The surface this nanobody covers on its target, an ACT domain-containing protein from Bacillaceae, centers on a strand near the N-terminus and the loop leading into it. A glutamate-rich loop and a helix near the C-terminus lie nearby.

Target sequence: MGSACLNFNIRTQFTFTVSDRDLSRILNGLAEESVNINGYFQTLAGKTFNFVRMVVGTSEEERERDIRAVRKVMKHIGVRYKENQVIQLLDSISGVPGQINAIFDTLWCKMQVRAVYLGEDSTIYLDVSNIGYAIRLLSEENPPRCLDV

Starting nanobody: QVQLVESGGGLVQAGDSLRLACAASGIFSRLNMIGWFRQAPGKEREYIARIITVVDLTYYADSVKGRYTISRDNAKNTAYLQMNSLKPEDTANYYCAASKNISSGTGEEYYDYWGQGTQVTVSS

In silico complex, binder last:
Amino acid sequence: MGSACLNFNIRTQFTFTVSDRDLSRILNGLAEESVNINGYFQTLAGKTFNFVRMVVGTSEEERERDIRAVRKVMKHIGVRYKENQVIQLLDSISGVPGQINAIFDTLWCKMQVRAVYLGEDSTIYLDVSNIGYAIRLLSEENPPRCLDV
Amino acid sequence: QVQLVESGGGLVQAGDSLRLACAASGIFSRLNMIGWFRQAPGKEREYIARIITVVDLTYYADSVKGRYTISRDNAKNTAYLQMNSLKPEDTANYYCAASKNISSGTGEEYYDYWGQGTQVTVSS
């Protein structure tokens, strides 16, 4: 049995909370700039706002031009947003049961897991409080699971 | 399309320090992992160190841990390997390598681009 090797990238996640109108303006602005959205999570925040996590580019790369385009669109509309680094897991084999279960149960007792969401081409995005520790744990062949502690 | 050029090699005495540089040029996507390997005469090329560039996470082979430090300068697209307390067994051709993707594995197969190497010779 070969050693399990973690394949991943570090990507920029944009987070923001906006009205329906401003969300439409953001998405249209990105389309006008030819910016692809690879990872996208949207949910209600209160009654009338949208909370969004977004990673732009393709599943293979983050381009500085795309990052600049997001910043330009946000500034033009006047939207407050945050940027942070997230782990993009590249070797997420489609249809394999328990991948998210294994990821979460490796991490939740050791750090804050802020988000887990899917991207294109079966990638998984992880927003965690300690990227280096997460990478180390997920790179182990049989990492201790939180339910087993 | 990506070119890596190492510099800073030379002849030094045991106990000395050297700093190697790896300059990346060409049209490329961001290089997310930069590593250093070395090959002593008659031996296979071995992994020494790597850095995950966006978050500046560093990793080292046990043979150099504590003596070598990898770092980088985003403004210059350059990575550095600071080598301290050099020993004659550190004599090798040192290679810079880079990739767009990151792997937890340390093998050469995880790097897409390679430099030509720079010779480091440590005399007793």

Numbering is sequential along each chain rather than by an antibody scheme. Initially, the binder's CDR1 meets target Glu61 and Glu62, CDR2 covers target Phe8 and Ile10, and CDR3 pairs its backbone with target Leu6 and Phe8. Every verdict on binding here is calculated from a predicted structure, so neither structures nor outcomes are measured.

## Variant 1

Problem: What does N32Q+V54A+G105K, one mutation in each CDR, do to the starting design?

Solution: Predicted affinity rises. Asn32 only grazes target Asn9, whereas the longer Gln32 rests against target Asn9 and Ile10 and hydrogen-bonds to the latter's backbone. Ala54 keeps valine's contact with target Ile10 but gives up Gln85, and Lys105 lies against target Cys5, which glycine hardly reaches. Added reach plausibly helps, though no mutation is isolated. All three enter the parent sequence, the best design so far.

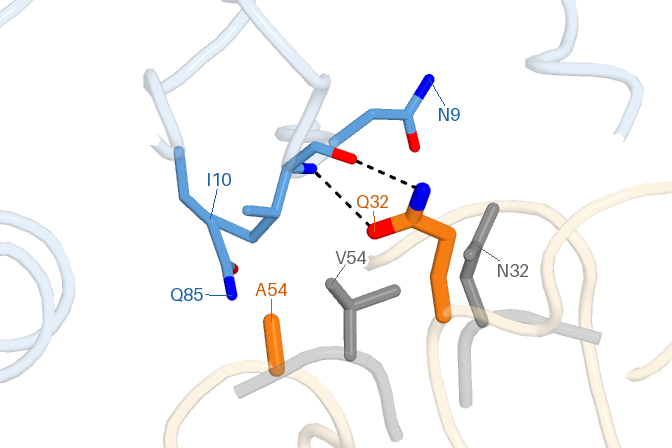
N32Q+V54A beside target Asn9, Ile10 and Gln85, with old side chains gray, new ones orange and target residues blue. Only one of the repeated predictions is pictured each time, with dashes for its possible hydrogen bonds; a bond that most other predictions lack is treated as absent in the text.

## Variant 2

Problem: How does S29F+L57F+K105N fare, with aromatic rings in CDR1 and CDR2?

Solution: The calculation disfavors it, and the parent sequence stands. Phe29 touches target Glu61 and Arg63 but cannot make serine's hydrogen bond to Glu61. Phe57 exchanges leucine's contact with target Arg136 for Ile131 and Gly132, while Asn105 mostly withdraws from target Cys5. The new packing may not repay these losses.

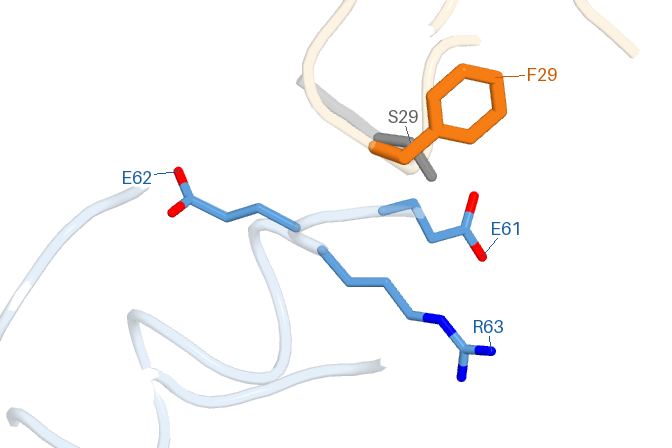
S29F beside target Glu61, Glu62 and Arg63.

## Variant 3

Problem: R30Q+L57M+N101D makes the binder more negative. What follows?

Solution: Predicted affinity falls sharply, and the variant cannot be reliably placed. In the parent sequence, which is kept, Arg30 forms a salt bridge with target Glu62, Asn101 hydrogen-bonds to target Asn9 and the Glu60 backbone, and Leu57 touches target Arg136. Removing a positive charge and adding a negative one beside an acidic loop is a likely cause.

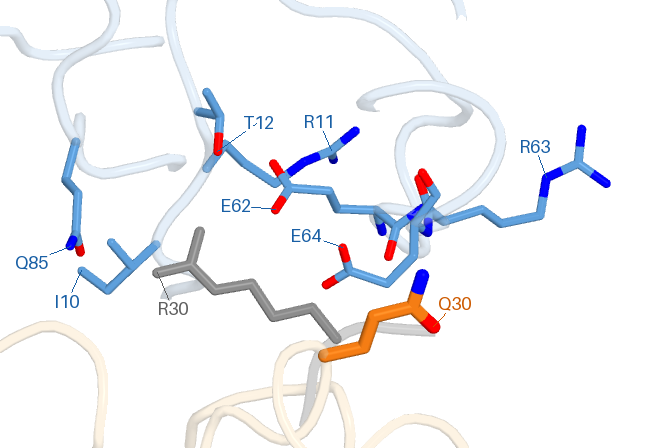
R30Q laid onto the parent sequence's pose, near target Ile10, Glu62 and Gln85.

## Variant 4

Problem: Does the extra flexibility of S29G+I102M help or hurt?

Solution: It is expected to hurt badly, and is dropped. No dependable binding arrangement emerges. Glycine removes the Ser29 hydroxyl that bonds to target Glu61. Methionine replaces the branched Ile102, which nestles against target Phe8, Asn9 and Ile10 while pairing backbones with Phe8. Either mutation could loosen its loop.

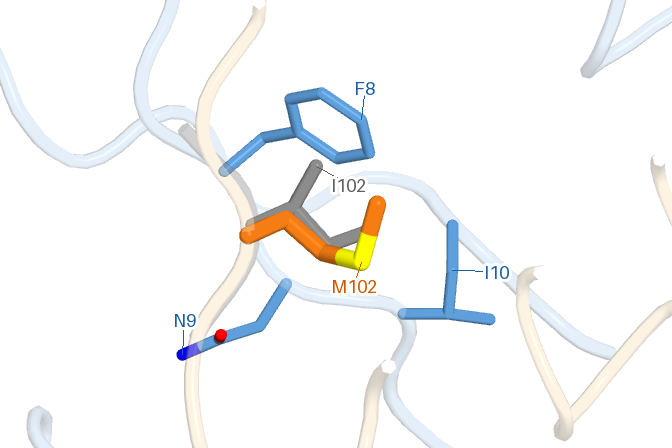
I102M beside target Phe8, Asn9 and Ile10.

## Variant 5

Problem: What comes of S99N+K100R, near the start of CDR3?

Solution: This variant is favored by the calculation and becomes the parent sequence. Arg100 preserves lysine's salt bridge with target Glu61, and residue 99 makes no lasting target contact in either form. Elsewhere, binder Ile52, Val55 and Ser104 gain packing against target Phe8, Gln85 and Leu6, respectively, while CDR1 sheds some contacts. The loops may settle differently, but the mutated residues' own contacts do not explain the gain.

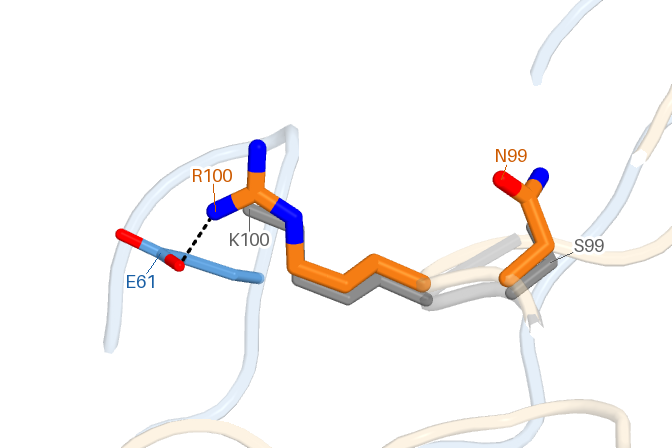
S99N+K100R with target Glu61.

## Variant 6

Problem: I102L swaps one isomer for another in CDR3. How does the calculation respond?

Solution: It strongly disfavors the swap, so Ile102 stays. Isoleucine sits against target Phe8 and Asn9, its backbone bonded to Phe8, whereas leucine yields no trustworthy complex. Here a single mutation bears the whole effect. Isoleucine branches at the beta carbon, which suits extended strands, so shape probably matters here beyond hydrophobicity.

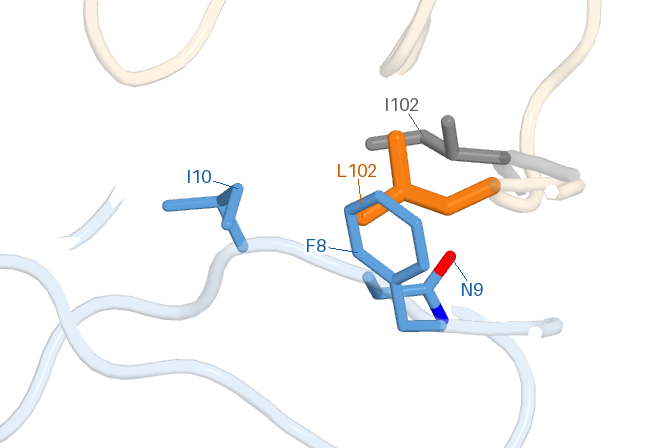
I102L laid onto the parent sequence's pose, beside target Phe8, Asn9 and Ile10.

## Variant 7

Problem: What happens when M33Q makes a CDR1 position more polar?

Solution: Predicted affinity rises, and Gln33 joins the parent sequence. Neither methionine nor glutamine steadily touches the target. However, binder Phe28 regains a backbone hydrogen bond with target Glu64, and Arg30 bonds again to the target Ile10 backbone and packs against Glu62, although binder Lys105 leaves target Ala4. The benefit seems indirect, perhaps through the shape of CDR1.

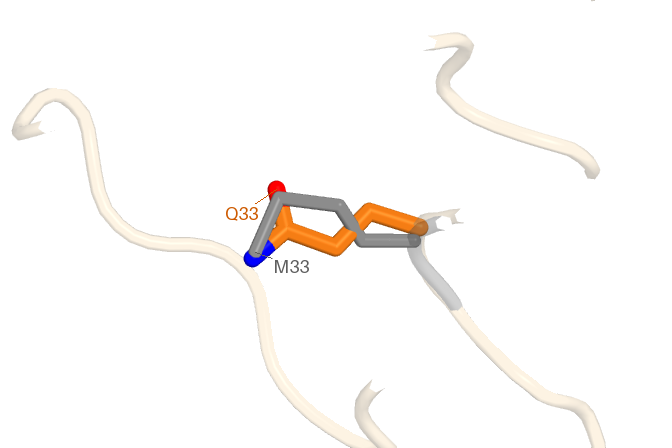
M33Q, with no target residue close enough to draw.

## Variant 8

Problem: Q32N+K105G restores two starting residues. Which way does the prediction move?

Solution: Predicted affinity falls steeply, leaving the binder's placement uncertain and the parent sequence unchanged. Asparagine may be too short for the bond from Gln32 to the target Ile10 backbone. Glycine removes the Lys105 side chain, which hydrogen-bonds to target Ser3 and leans on Cys5. The pair matters, but their shares cannot be separated.

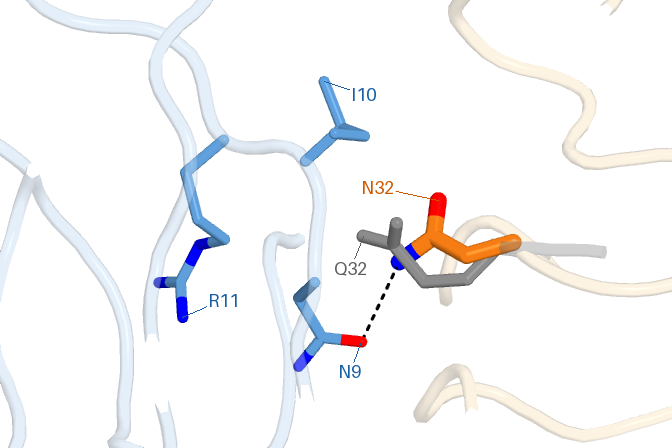
Q32N beside target Asn9, Ile10 and Arg11.

## Variant 9

Problem: What if R30W+Y110G adds an aromatic side chain to CDR1 and takes one from CDR3?

Solution: The variant is heavily disfavored by the calculation and set aside. Arg30 hydrogen-bonds to target Ile10, Thr12 and Gln85 and pairs its charge with Glu62; Trp30 merely brushes target Glu61. Binder Phe28 and Ser29 lose their bonds too. Tyr110 has only a faint contact with target Cys5 to lose, so arginine's removal looks the likelier cause.

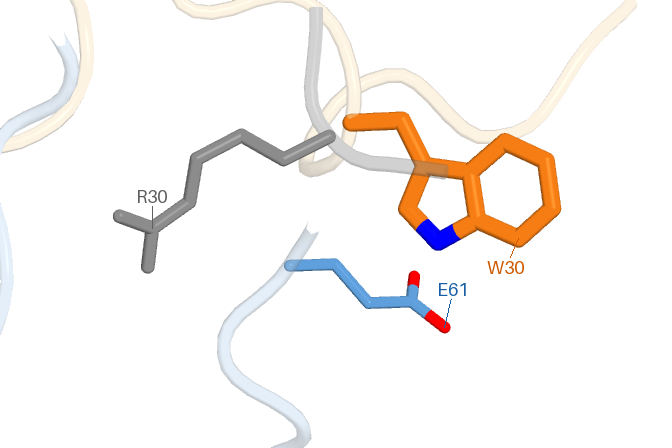
R30W near target Glu61, with the old binder laid onto the new pose.

## Variant 10

Problem: How does V55F, a larger hydrophobic residue in CDR2, affect the design?

Solution: It is expected to hurt greatly, so valine remains. Val55 rests on target Gln85, whereas Phe55 lies against target Ile131 and Gly132 and bonds through its backbone to Arg136. The whole binder sits differently, suggesting that the ring does not fit the original arrangement.

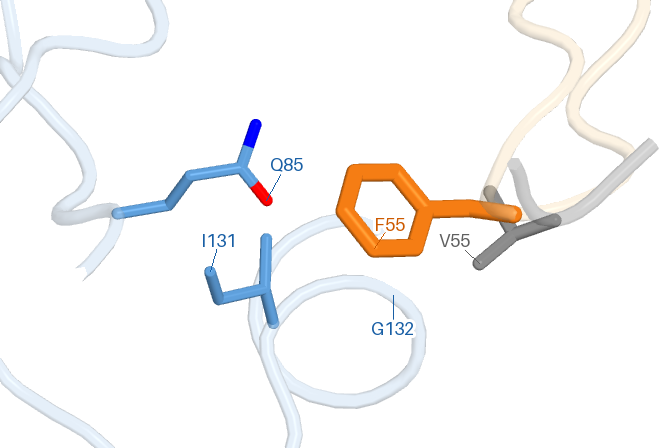
V55F with target Gln85, Ile131 and Gly132, the old binder laid onto the new pose.

## Variant 11

Problem: Where does A54I+R100Y+S103R, spanning CDR2 and CDR3, take predicted affinity?

Solution: It falls far below that of the parent sequence, which is retained. Ile54 adds target Gln85 to alanine's contact with Ile10. But Tyr100 abandons arginine's contact with target Glu61, and Arg103 trades serine's hydrogen bond to target Asn7 for packing on Cys5 and Asn7. Binder Phe28 and Ser29 also lose their bonds. Lost polar contacts may outweigh the added packing.

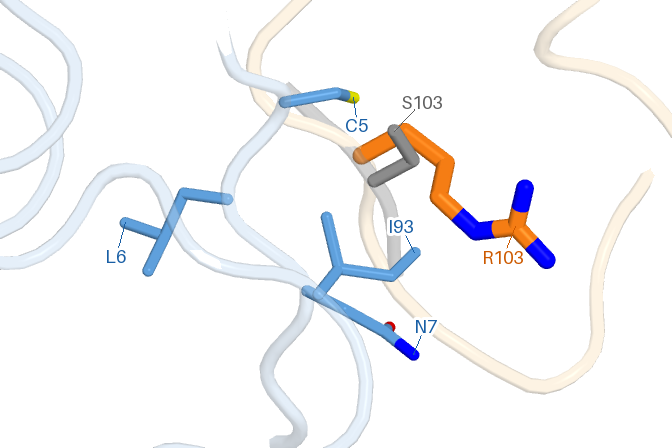
S103R beside target Cys5, Leu6, Asn7 and Ile93.

## Variant 12

Problem: F28L+Q32N+K105P trims CDR1 and stiffens CDR3. What is the result?

Solution: The calculation disfavors it by a wide margin, with no convincing placement, and it is discarded. Phe28 bonds to target Glu64 through its backbone, which leucine could in principle also do. As in variant 8, suspicion falls on shortening Gln32 beside target Ile10 and removing Lys105 beside target Ser3 and Cys5.

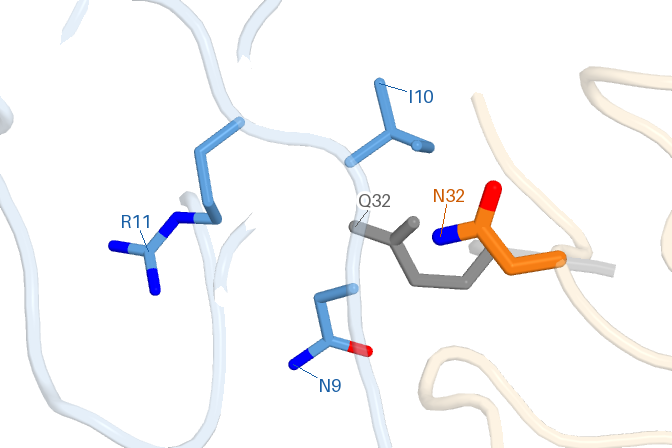
Q32N with target Asn9, Ile10 and Arg11.

## Variant 13

Problem: How does S29P+L57E+Y59L, in CDR1 and CDR2, compare with the parent sequence?

Solution: Predicted affinity falls a long way, and nothing carries forward. Where Leu57 touches target Ile131 and Gly132, Glu57 keeps Gly132 and forms a salt bridge with target Arg136. Leu59 loses tyrosine's light touch on target Ile135. Pro29 loses serine's contacts with target Glu61 and Arg63, and binder Phe28 and Arg30 lose backbone bonds. Proline may distort CDR1 more than a salt bridge can offset.

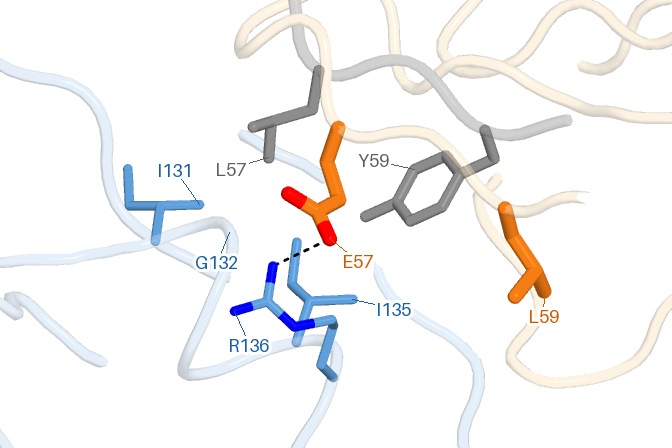
L57E+Y59L beside target Ile131, Gly132, Ile135 and Arg136.

## Variant 14

Problem: S29R+I52L+S104T combines a new positive charge with two conservative swaps. Does it help or hurt?

Solution: It is expected to hurt severely, and the parent sequence holds. The complex is too uncertain to show new contacts. Arginine could complement the acidic loop, but replaces the serine bonded to target Glu61. Leu52 reshapes a side chain resting on target Phe8, and Thr104 adds a methyl where serine bonds to the target Leu6 backbone. Any could disturb a close fit.

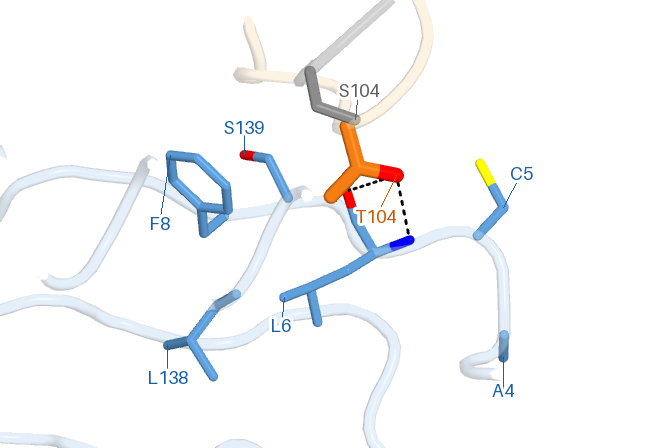
S104T near target Cys5, Leu6, Phe8 and Ser139.

## Variant 15

Problem: What does the calculation make of R30Y+Y59L+S104Q, which alters every CDR?

Solution: The variant is strongly disfavored and is not kept. No reliable pose appears. Tyrosine cannot reproduce the Arg30 salt bridge with target Glu62, and glutamine may be too long to replace Ser104 against target Leu6. Tyr59 scarcely meets target Ile135, though its mutation may also contribute.

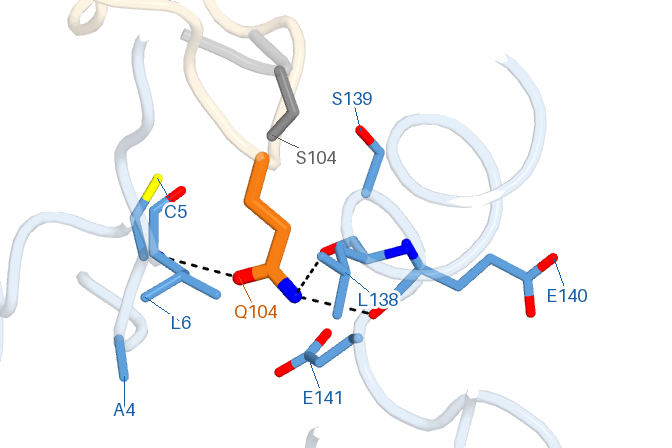
S104Q near target Cys5, Leu6, Leu138 and Ser139.

## What the target asks of a binder

The best design is variant 7, which carries N32Q+M33Q+V54A+S99N+K100R+G105K and has far higher predicted affinity than the start.

Final sequence: QVQLVESGGGLVQAGDSLRLACAASGIFSRLQQIGWFRQAPGKEREYIARIITAVDLTYYADSVKGRYTISRDNAKNTAYLQMNSLKPEDTANYYCAANRNISSKTGEEYYDYWGQGTQVTVSS

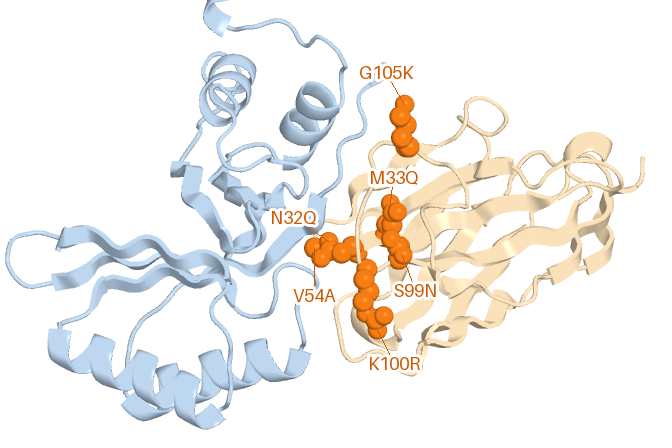
The final complex, with the target pale blue, the binder pale orange and side chains that differ from the start as orange spheres.

Along the target's N-terminal loop and strand, the predictions favor a CDR3 that pairs backbone to backbone. They prefer beta-branched Ile102 against target Phe8, the small hydroxyls of Ser103 and Ser104 at target Asn7 and Leu6, and long Lys105 reaching target Ser3 and Cys5.

Around the acidic loop, they favor hydrogen-bond donors and positive charge: Ser29 and Arg100 at target Glu61, and Arg30 linking target Glu62 to the strand. Nearby, Gln32 reaches the target Ile10 backbone, and Gln33 appears to help indirectly. In CDR2, they favor modest aliphatic side chains at positions 52, 54, 55 and 57.

The predictions most clearly argue against leucine at binder position 102 and phenylalanine at 55, each tested alone. Combined mutations also suggest avoiding replacement of Ser29 or Arg30, shortening of Gln32 and Lys105, added bulk at 103 or 104, and negative charge facing the target's glutamates.